Researcher: The target is bacterial bis(5'-nucleosyl)-tetraphosphatase (symmetrical): MNDKQYLILRKNIIKYLKDRLGERLFLHSLGVEAAAVQIAAASANYRLIKRCSIAALMHDAAKCLSLSEMKSSVKKAGYKLSGGVAEKEGLLHGHASAHIAAEIFNISDRGVITAVRNHTLGRLKMSVLEKIIFISDYIEPGRNFAGIEELRSNVYRALFNSCLDRALLLVVRDKIRTLEAMGVSIEKILFDINDALSKTLEKRA

The starting minibinder is: MSKVEQFEELLEQVKEAAEKDDDKAIGKVLSKIVKLHEESNKEDRKKFDKALEKLIEENEGNEKMDDPAVVLTLIPSSFKQ

Predicted starting complex, target first:
Amino acid sequence: MNDKQYLILRKNIIKYLKDRLGERLFLHSLGVEAAAVQIAAASANYRLIKRCSIAALMHDAAKCLSLSEMKSSVKKAGYKLSGGVAEKEGLLHGHASAHIAAEIFNISDRGVITAVRNHTLGRLKMSVLEKIIFISDYIEPGRNFAGIEELRSNVYRALFNSCLDRALLLVVRDKIRTLEAMGVSIEKILFDINDALSKTLEKRA
Amino acid sequence: MSKVEQFEELLEQVKEAAEKDDDKAIGKVLSKIVKLHEESNKEDRKKFDKALEKLIEENEGNEKMDDPAVVLTLIPSSFKQ
Repeated sequence: MNDKQYLILRKNIIKYLKDRLGERLFLHSLGVEAAAVQIAAASANYRLIKRCSIAALMHDAAKCLSLSEMKSSVKKAGYKLSGGVAEKEGLLHGHASAHIAAEIFNISDRGVITAVRNHTLGRLKMSVLEKIIFISDYIEPGRNFAGIEELRSNVYRALFNSCLDRALLLVVRDKIRTLEAMGVSIEKILFDINDALSKTLEKRA
Repeated sequence: MSKVEQFEELLEQVKEAAEKDDDKAIGKVLSKIVKLHEESNKEDRKKFDKALEKLIEENEGNEKMDDPAVVLTLIPSSFKQ
């Protein structure tokens, strides 16, 4: 995708989001884009910057839809839903947003589509793009939860020490800690990601 | 050189890289901007925000500023509190 194609696509996505998302979700989407581009730059992933921009803008695109509309969209795309995805709006919107990216915006970049689809929970073998979007969604400039400033500082310190996986682990651990404090059930995959990252980083220590 | 002067120089560099469509140069300069921002106190970050806002206003309505205008929107700034 050349620069002219990127700029046109980005403009069209922003107009779509502005027309359909409420102000809070629209500003969140812009915040995730800014964070994703900055993290890509800080981690020396310069070739991913445009892809990070597009994936970040698209990640919540389906949140203008009802649950019924999201289910219909995903079924028309032929995606097979497994586990509790069909029953959990927070997981379903990633699949529906990926569908919007592919069908409305003609985005054929599998890495971008995958990062949009899986952004809420991640997966065990995330691409660099997926890792950046996961981190960005959690720390984007609009977040105001307790401890966010220290978390952002530690994330960027890890990035400038050339360790994206350390940055990701910081976010995963903070997410687990927060969910535990709220007393809510935590998806097993998040613990699996934590354990895999911890083992990888312990071997490098 | 003051931190705000360093920031302003980096803004000019990223703008020049964007005009040349040099993705690697854009990324490298943006990395330096992010690092400077993270290493700076709140007072200096407010000065960065003012410098960035002024540059954005100077490029507002310029149809030839597609790449530089987009890059400027992605530079770290204090989120509105």

Modeller: All structures and outcomes here are computed predictions, with no laboratory measurement behind them.

Researcher: Does the binder gain or lose affinity with G27E, L30F, K35R and D66L?

Modeller: It is predicted to lose a great deal, and has no reliable placement. Binder G27 and L30 originally graze target A41, so larger side chains may crowd that spot, but no single change can be blamed.

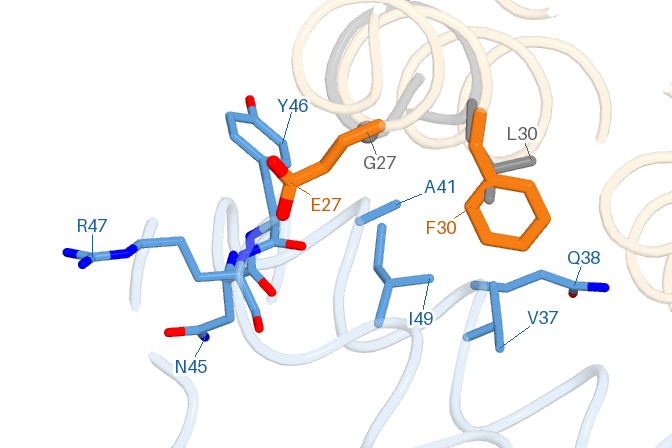
G27E and L30F overlaid on the earlier pose near target A41, Y46 and I49, with old side chains gray, new ones orange and target residues blue. In every panel, a dashed line is a polar contact in that particular model; the text counts only contacts that most of the models share.

Researcher: What do G27S and E38L do to affinity?

Modeller: They lower predicted affinity sharply. In binder helix 2, S27 meets target Y46, and L38 keeps target Y156 while adding S153. However, the binder shifts, and its L74 and P76 leave target V37 and Q38, perhaps outweighing those gains.

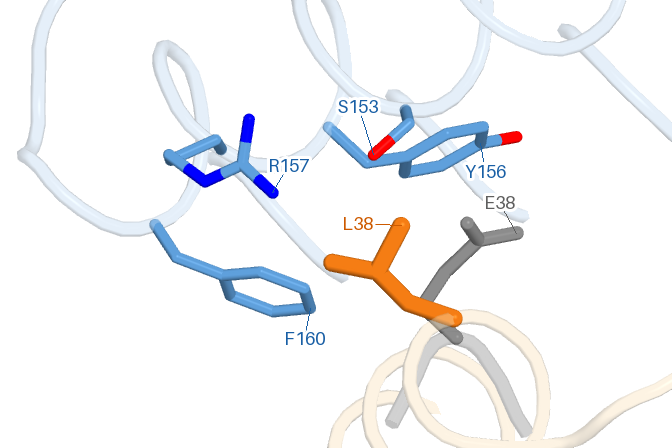
E38L beside target S153, Y156 and F160.

Researcher: Is G27S with D67S beneficial, detrimental or neutral?

Modeller: Beneficial, by prediction, so both enter the parent sequence. Binder S27 hydrogen-bonds to the backbone of target A44 and Y46. In helix 4, D67S replaces a negative charge near target D3 with hydrogen bonds to target D3 and K50. Relieving that repulsion probably helps, though neither change is tested alone.

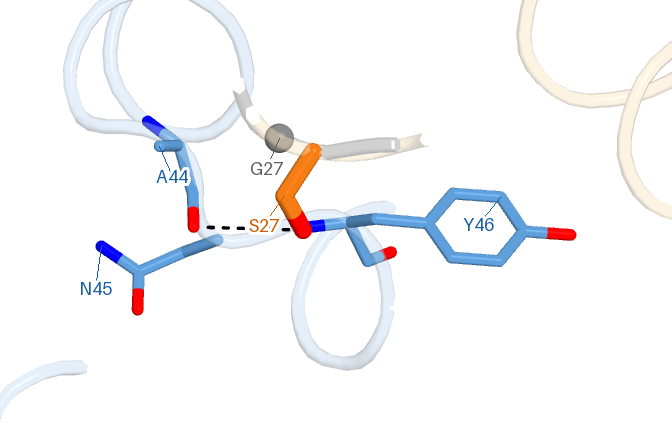
G27S near target A44 and Y46, with the old binder overlaid on the new pose.

Researcher: What consequence do S31M, K35M, E38L and K80M have for binding?

Modeller: Predicted binding becomes much weaker, with no dependable pose. In the parent sequence, S31 hydrogen-bonds to the backbone of target A41 and A42, and K35 rests on target F160. Methionine at 31 lacks the hydroxyl and may prevent so close an approach.

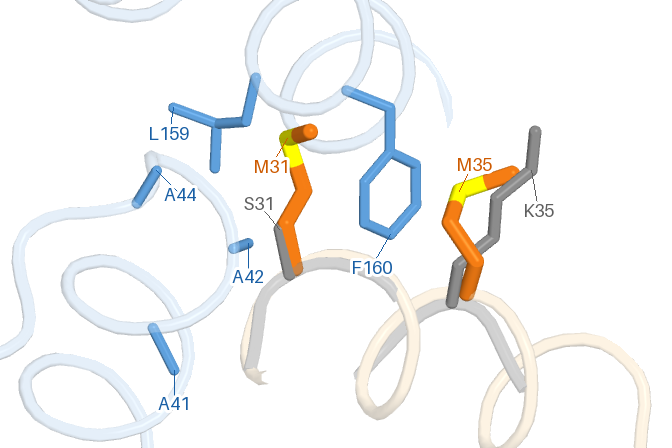
S31M and K35M overlaid on the earlier pose near target A41, A42 and F160.

Researcher: Is affinity gained or lost with I26L and L74F?

Modeller: Much is lost in the prediction. Binder I26 lies against target Y46, and binder L74 against target Y6 and R10. Both sites may be sensitive to shape, but the variant's placement is too uncertain to tell.

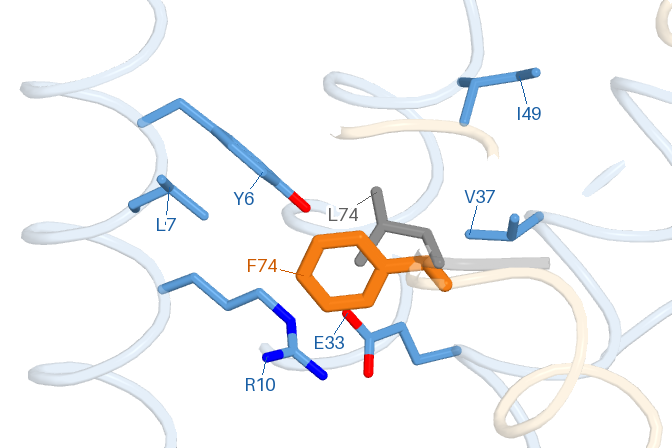
L74F overlaid on the earlier pose near target Y6 and R10.

Researcher: Tell me what E38L, N41S, D66M and S77E do to affinity.

Modeller: They raise predicted affinity, and all join the parent sequence. Where binder E38 only brushes target F160, leucine covers both Y156 and F160, a nonpolar match for their rings. Binder E77 gains a salt bridge to target R10, and its neighbour S78 engages target V37 and Q38. Binder S41 and M66 make little or no contact. E38L also appears in two losing steps, so its value may depend on the accompanying changes.

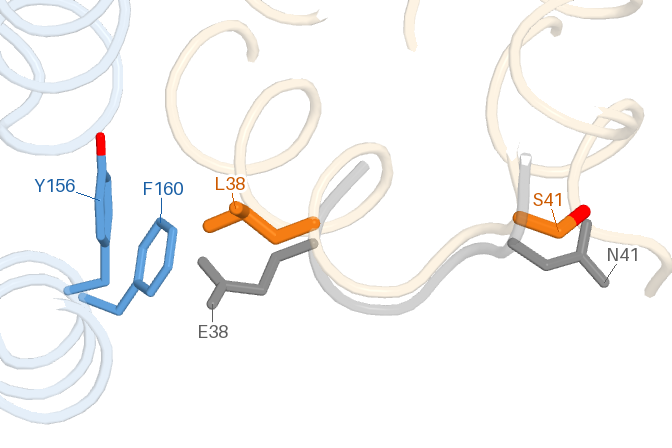
E38L and N41S with target Y156 and F160.

Researcher: Which label fits S78A with Q81M: beneficial, detrimental or neutral?

Modeller: Roughly neutral, as modelled, so the parent sequence stays. Binder M81 adds contacts with target G31 and P141, possibly offsetting the loss of binder S78's hydrogen bonds to target Q38 and binder E77's salt bridge.

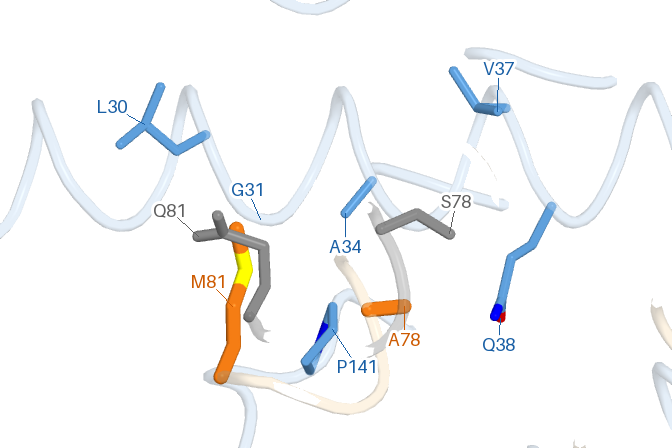
Q81M and S78A near target A34, Q38 and P141.

Researcher: How do the binder changes K28E, K50E, M66Q and V70I affect binding?

Modeller: Predicted binding is about unchanged, and none is kept. The first three positions have little or no target contact, while I70 sits on target D3, Y6 and L7 just as valine does.

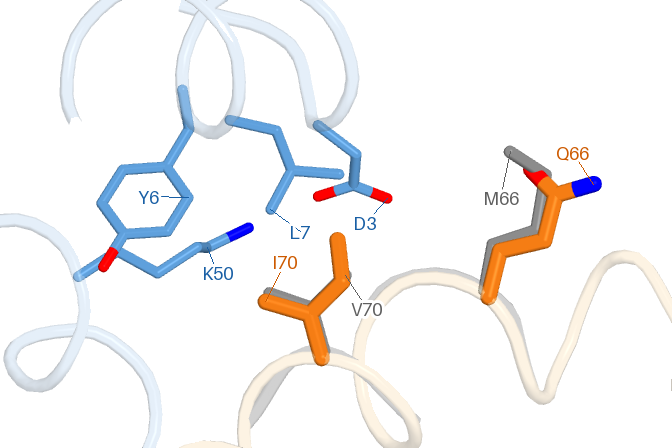
V70I and M66Q near target D3, Y6 and L7.

Researcher: Does S67H with V71W gain or lose affinity?

Modeller: It loses heavily in the prediction. Binder V71 fits against target Y46 and I49, whereas tryptophan spreads across target Y6, V37, I49 and K50. Histidine loses serine's hydrogen bond to target D3. The binder moves, perhaps pushed by the bulk, and its D23 loses a salt bridge to target R47.

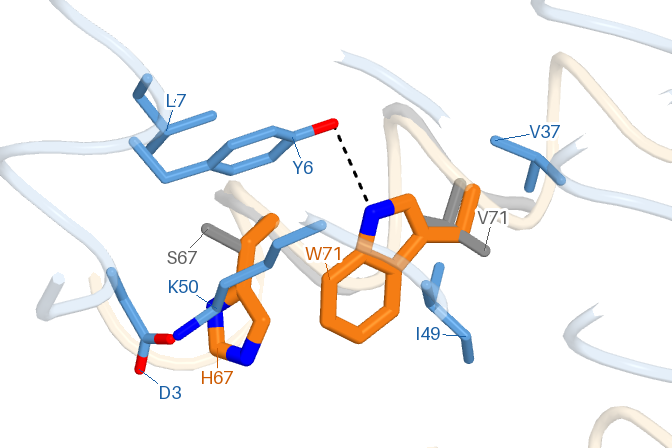
V71W and S67H near target D3, Y6 and I49, with the old binder overlaid on the new pose.

Researcher: What happens to affinity with D23S, L30T, S67T and E77A?

Modeller: Computed affinity falls steeply. Binder T30 still touches target Y46 and binder T67 still bonds to target D3, but the salt bridges to target R47 and R10 vanish, as do binder S27's hydrogen bonds. Those polar losses are a plausible cause.

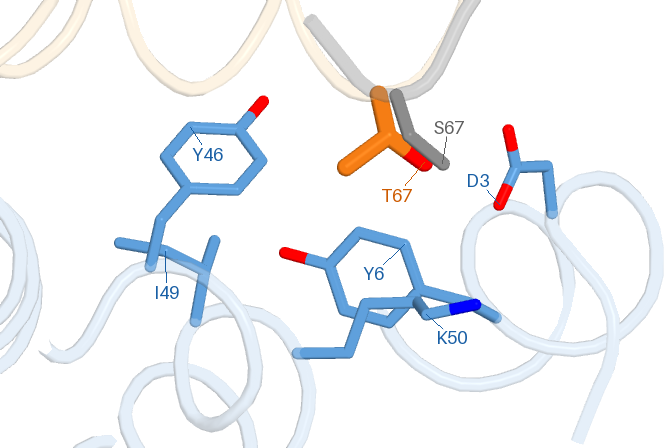
S67T near target D3 and K50, with the old binder overlaid on the new pose.

Researcher: How would you label D23Y with S67N?

Modeller: Strongly detrimental, by prediction. Binder Y23 stays against target Y46 and R47 but cannot form the salt bridge. Binder N67 hydrogen-bonds to target D3 and Y46, while binder I75 leaves target A41. The missing charge may matter, though this step doesn't isolate it.

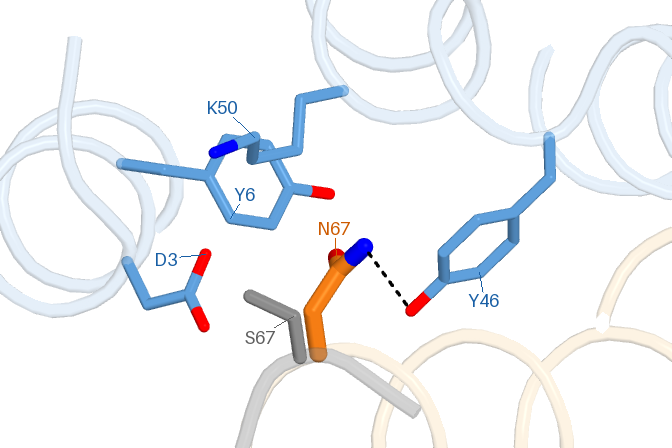
S67N near target D3 and Y46, with the old binder overlaid on the new pose.

Researcher: What follows for binding from L30R, V71L, E77R and Q81H?

Modeller: It is expected to be far weaker, and no trustworthy pose emerges. L30R puts a charge where leucine meets target Y46, and E77R turns attraction to target R10 into likely repulsion. Either could contribute.

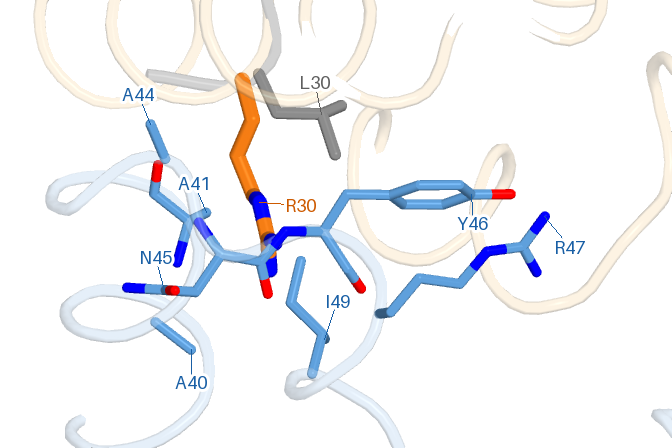
L30R overlaid on the earlier pose near target A41, Y46 and I49.

Researcher: Do D23E and L74F bring a gain or a loss of affinity?

Modeller: A large predicted loss. Binder E23 keeps the salt bridge, but F74 trades target Y6 and R10 for E33, A34 and V37. The binder shifts, losing hydrogen bonds to the backbone of target A41 and Y46. Both steps containing L74F fare badly, suggesting the ring fits poorly.

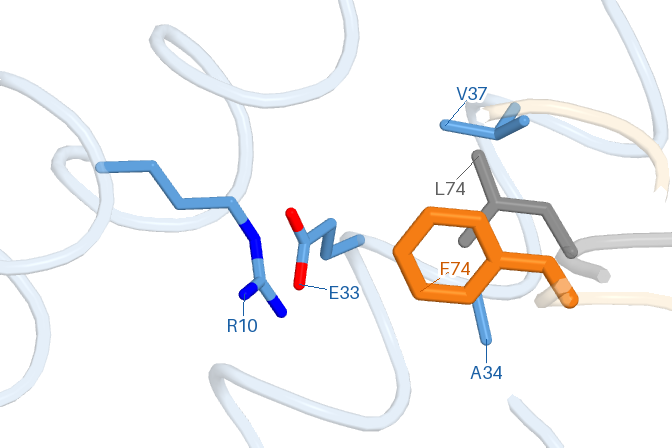
L74F near target E33, A34 and V37, with the old binder overlaid on the new pose.

Researcher: What do S31V, L38M, P68F and Q81T do to affinity?

Modeller: They lower it in the prediction. Binder M38 retains leucine's partners, and F68 and T81 engage target Y46 and P141 respectively. But binder V31 loses serine's hydrogen bonds, and binder V70 and V71 lose some packing, which may explain the decline.

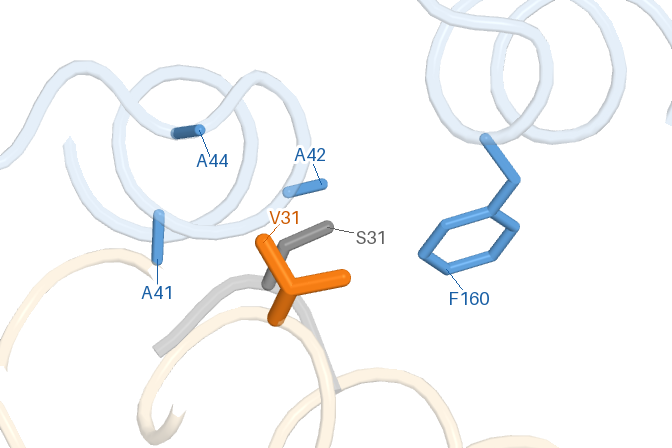
S31V near target A41, A42 and A44.

Researcher: Are S31Q, L38M, V71L and S78T together beneficial, detrimental or neutral?

Modeller: Detrimental, as computed. The last three preserve their contacts. Binder Q31 still bonds to target A42 but loses the backbone link to A41, and binder L74 leaves target Y6 and R10. Position 31 may need a small residue.

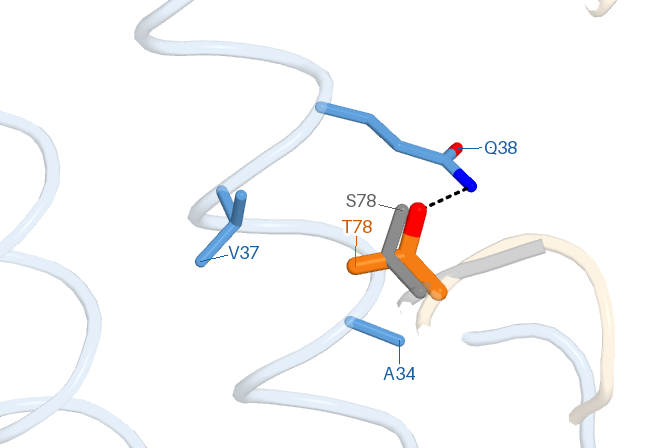
S78T near target A34, V37 and Q38.

Researcher: What consequence do I26T and L38F have for binding?

Modeller: Modelled binding becomes much weaker. Binder T26 still meets target Y46, and F38 adds target S153 and R157 to leucine's contacts. Yet the pose moves, and binder S27 and S31 each lose a hydrogen bond. The larger ring may lever helix 2 out of place.

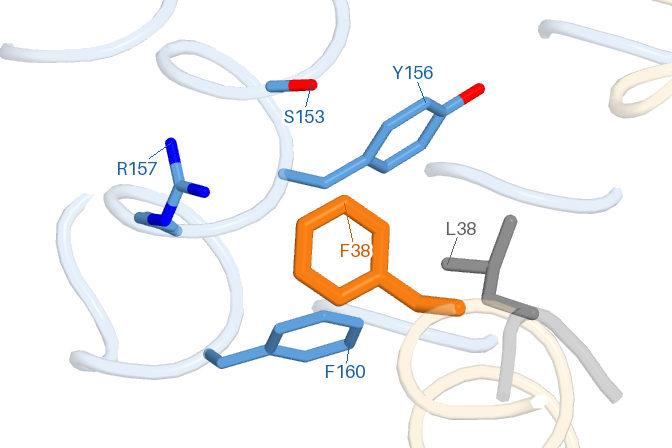
L38F beside target S153, Y156, R157 and F160.

Researcher: Which design is best overall?

Modeller: The one carrying G27S, E38L, N41S, D66M, D67S and S77E, predicted to bind far better than the start: MSKVEQFEELLEQVKEAAEKDDDKAISKVLSKIVKLHLESSKEDRKKFDKALEKLIEENEGNEKMMSPAVVLTLIPESFKQ

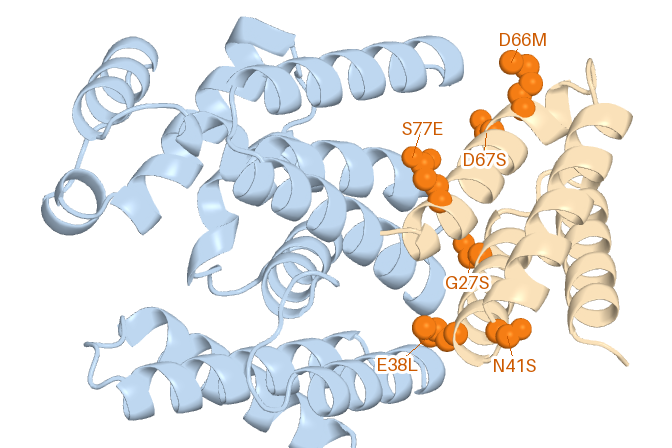
The final complex, with the target pale blue, the binder pale orange and side chains that differ from the start as orange spheres.

Researcher: What does this target want from a binder?

Modeller: The predictions favor serines at binder positions 27 and 31, hydrogen-bonding to the target backbone between A41 and Y46, and at 67, facing target D3. They favor acidic residues at binder 23 and 77, opposite target R47 and R10, although one neutral variant loses the latter bridge.

Moderately sized nonpolar side chains supply the packing: binder I26, L30 and V71 around target Y46, binder L38 on target Y156 and F160, and binder V70 and L74 on target Y6, with isoleucine tolerated at 70.

The predictions disfavor aromatic rings at binder 38, 71 and 74, larger residues at the three serines, and removing those two acidic side chains. Because the changes come in groups, these preferences are inferences, but added contacts repeatedly fail to compensate when the binder shifts and loses its hydrogen bonds to the target backbone.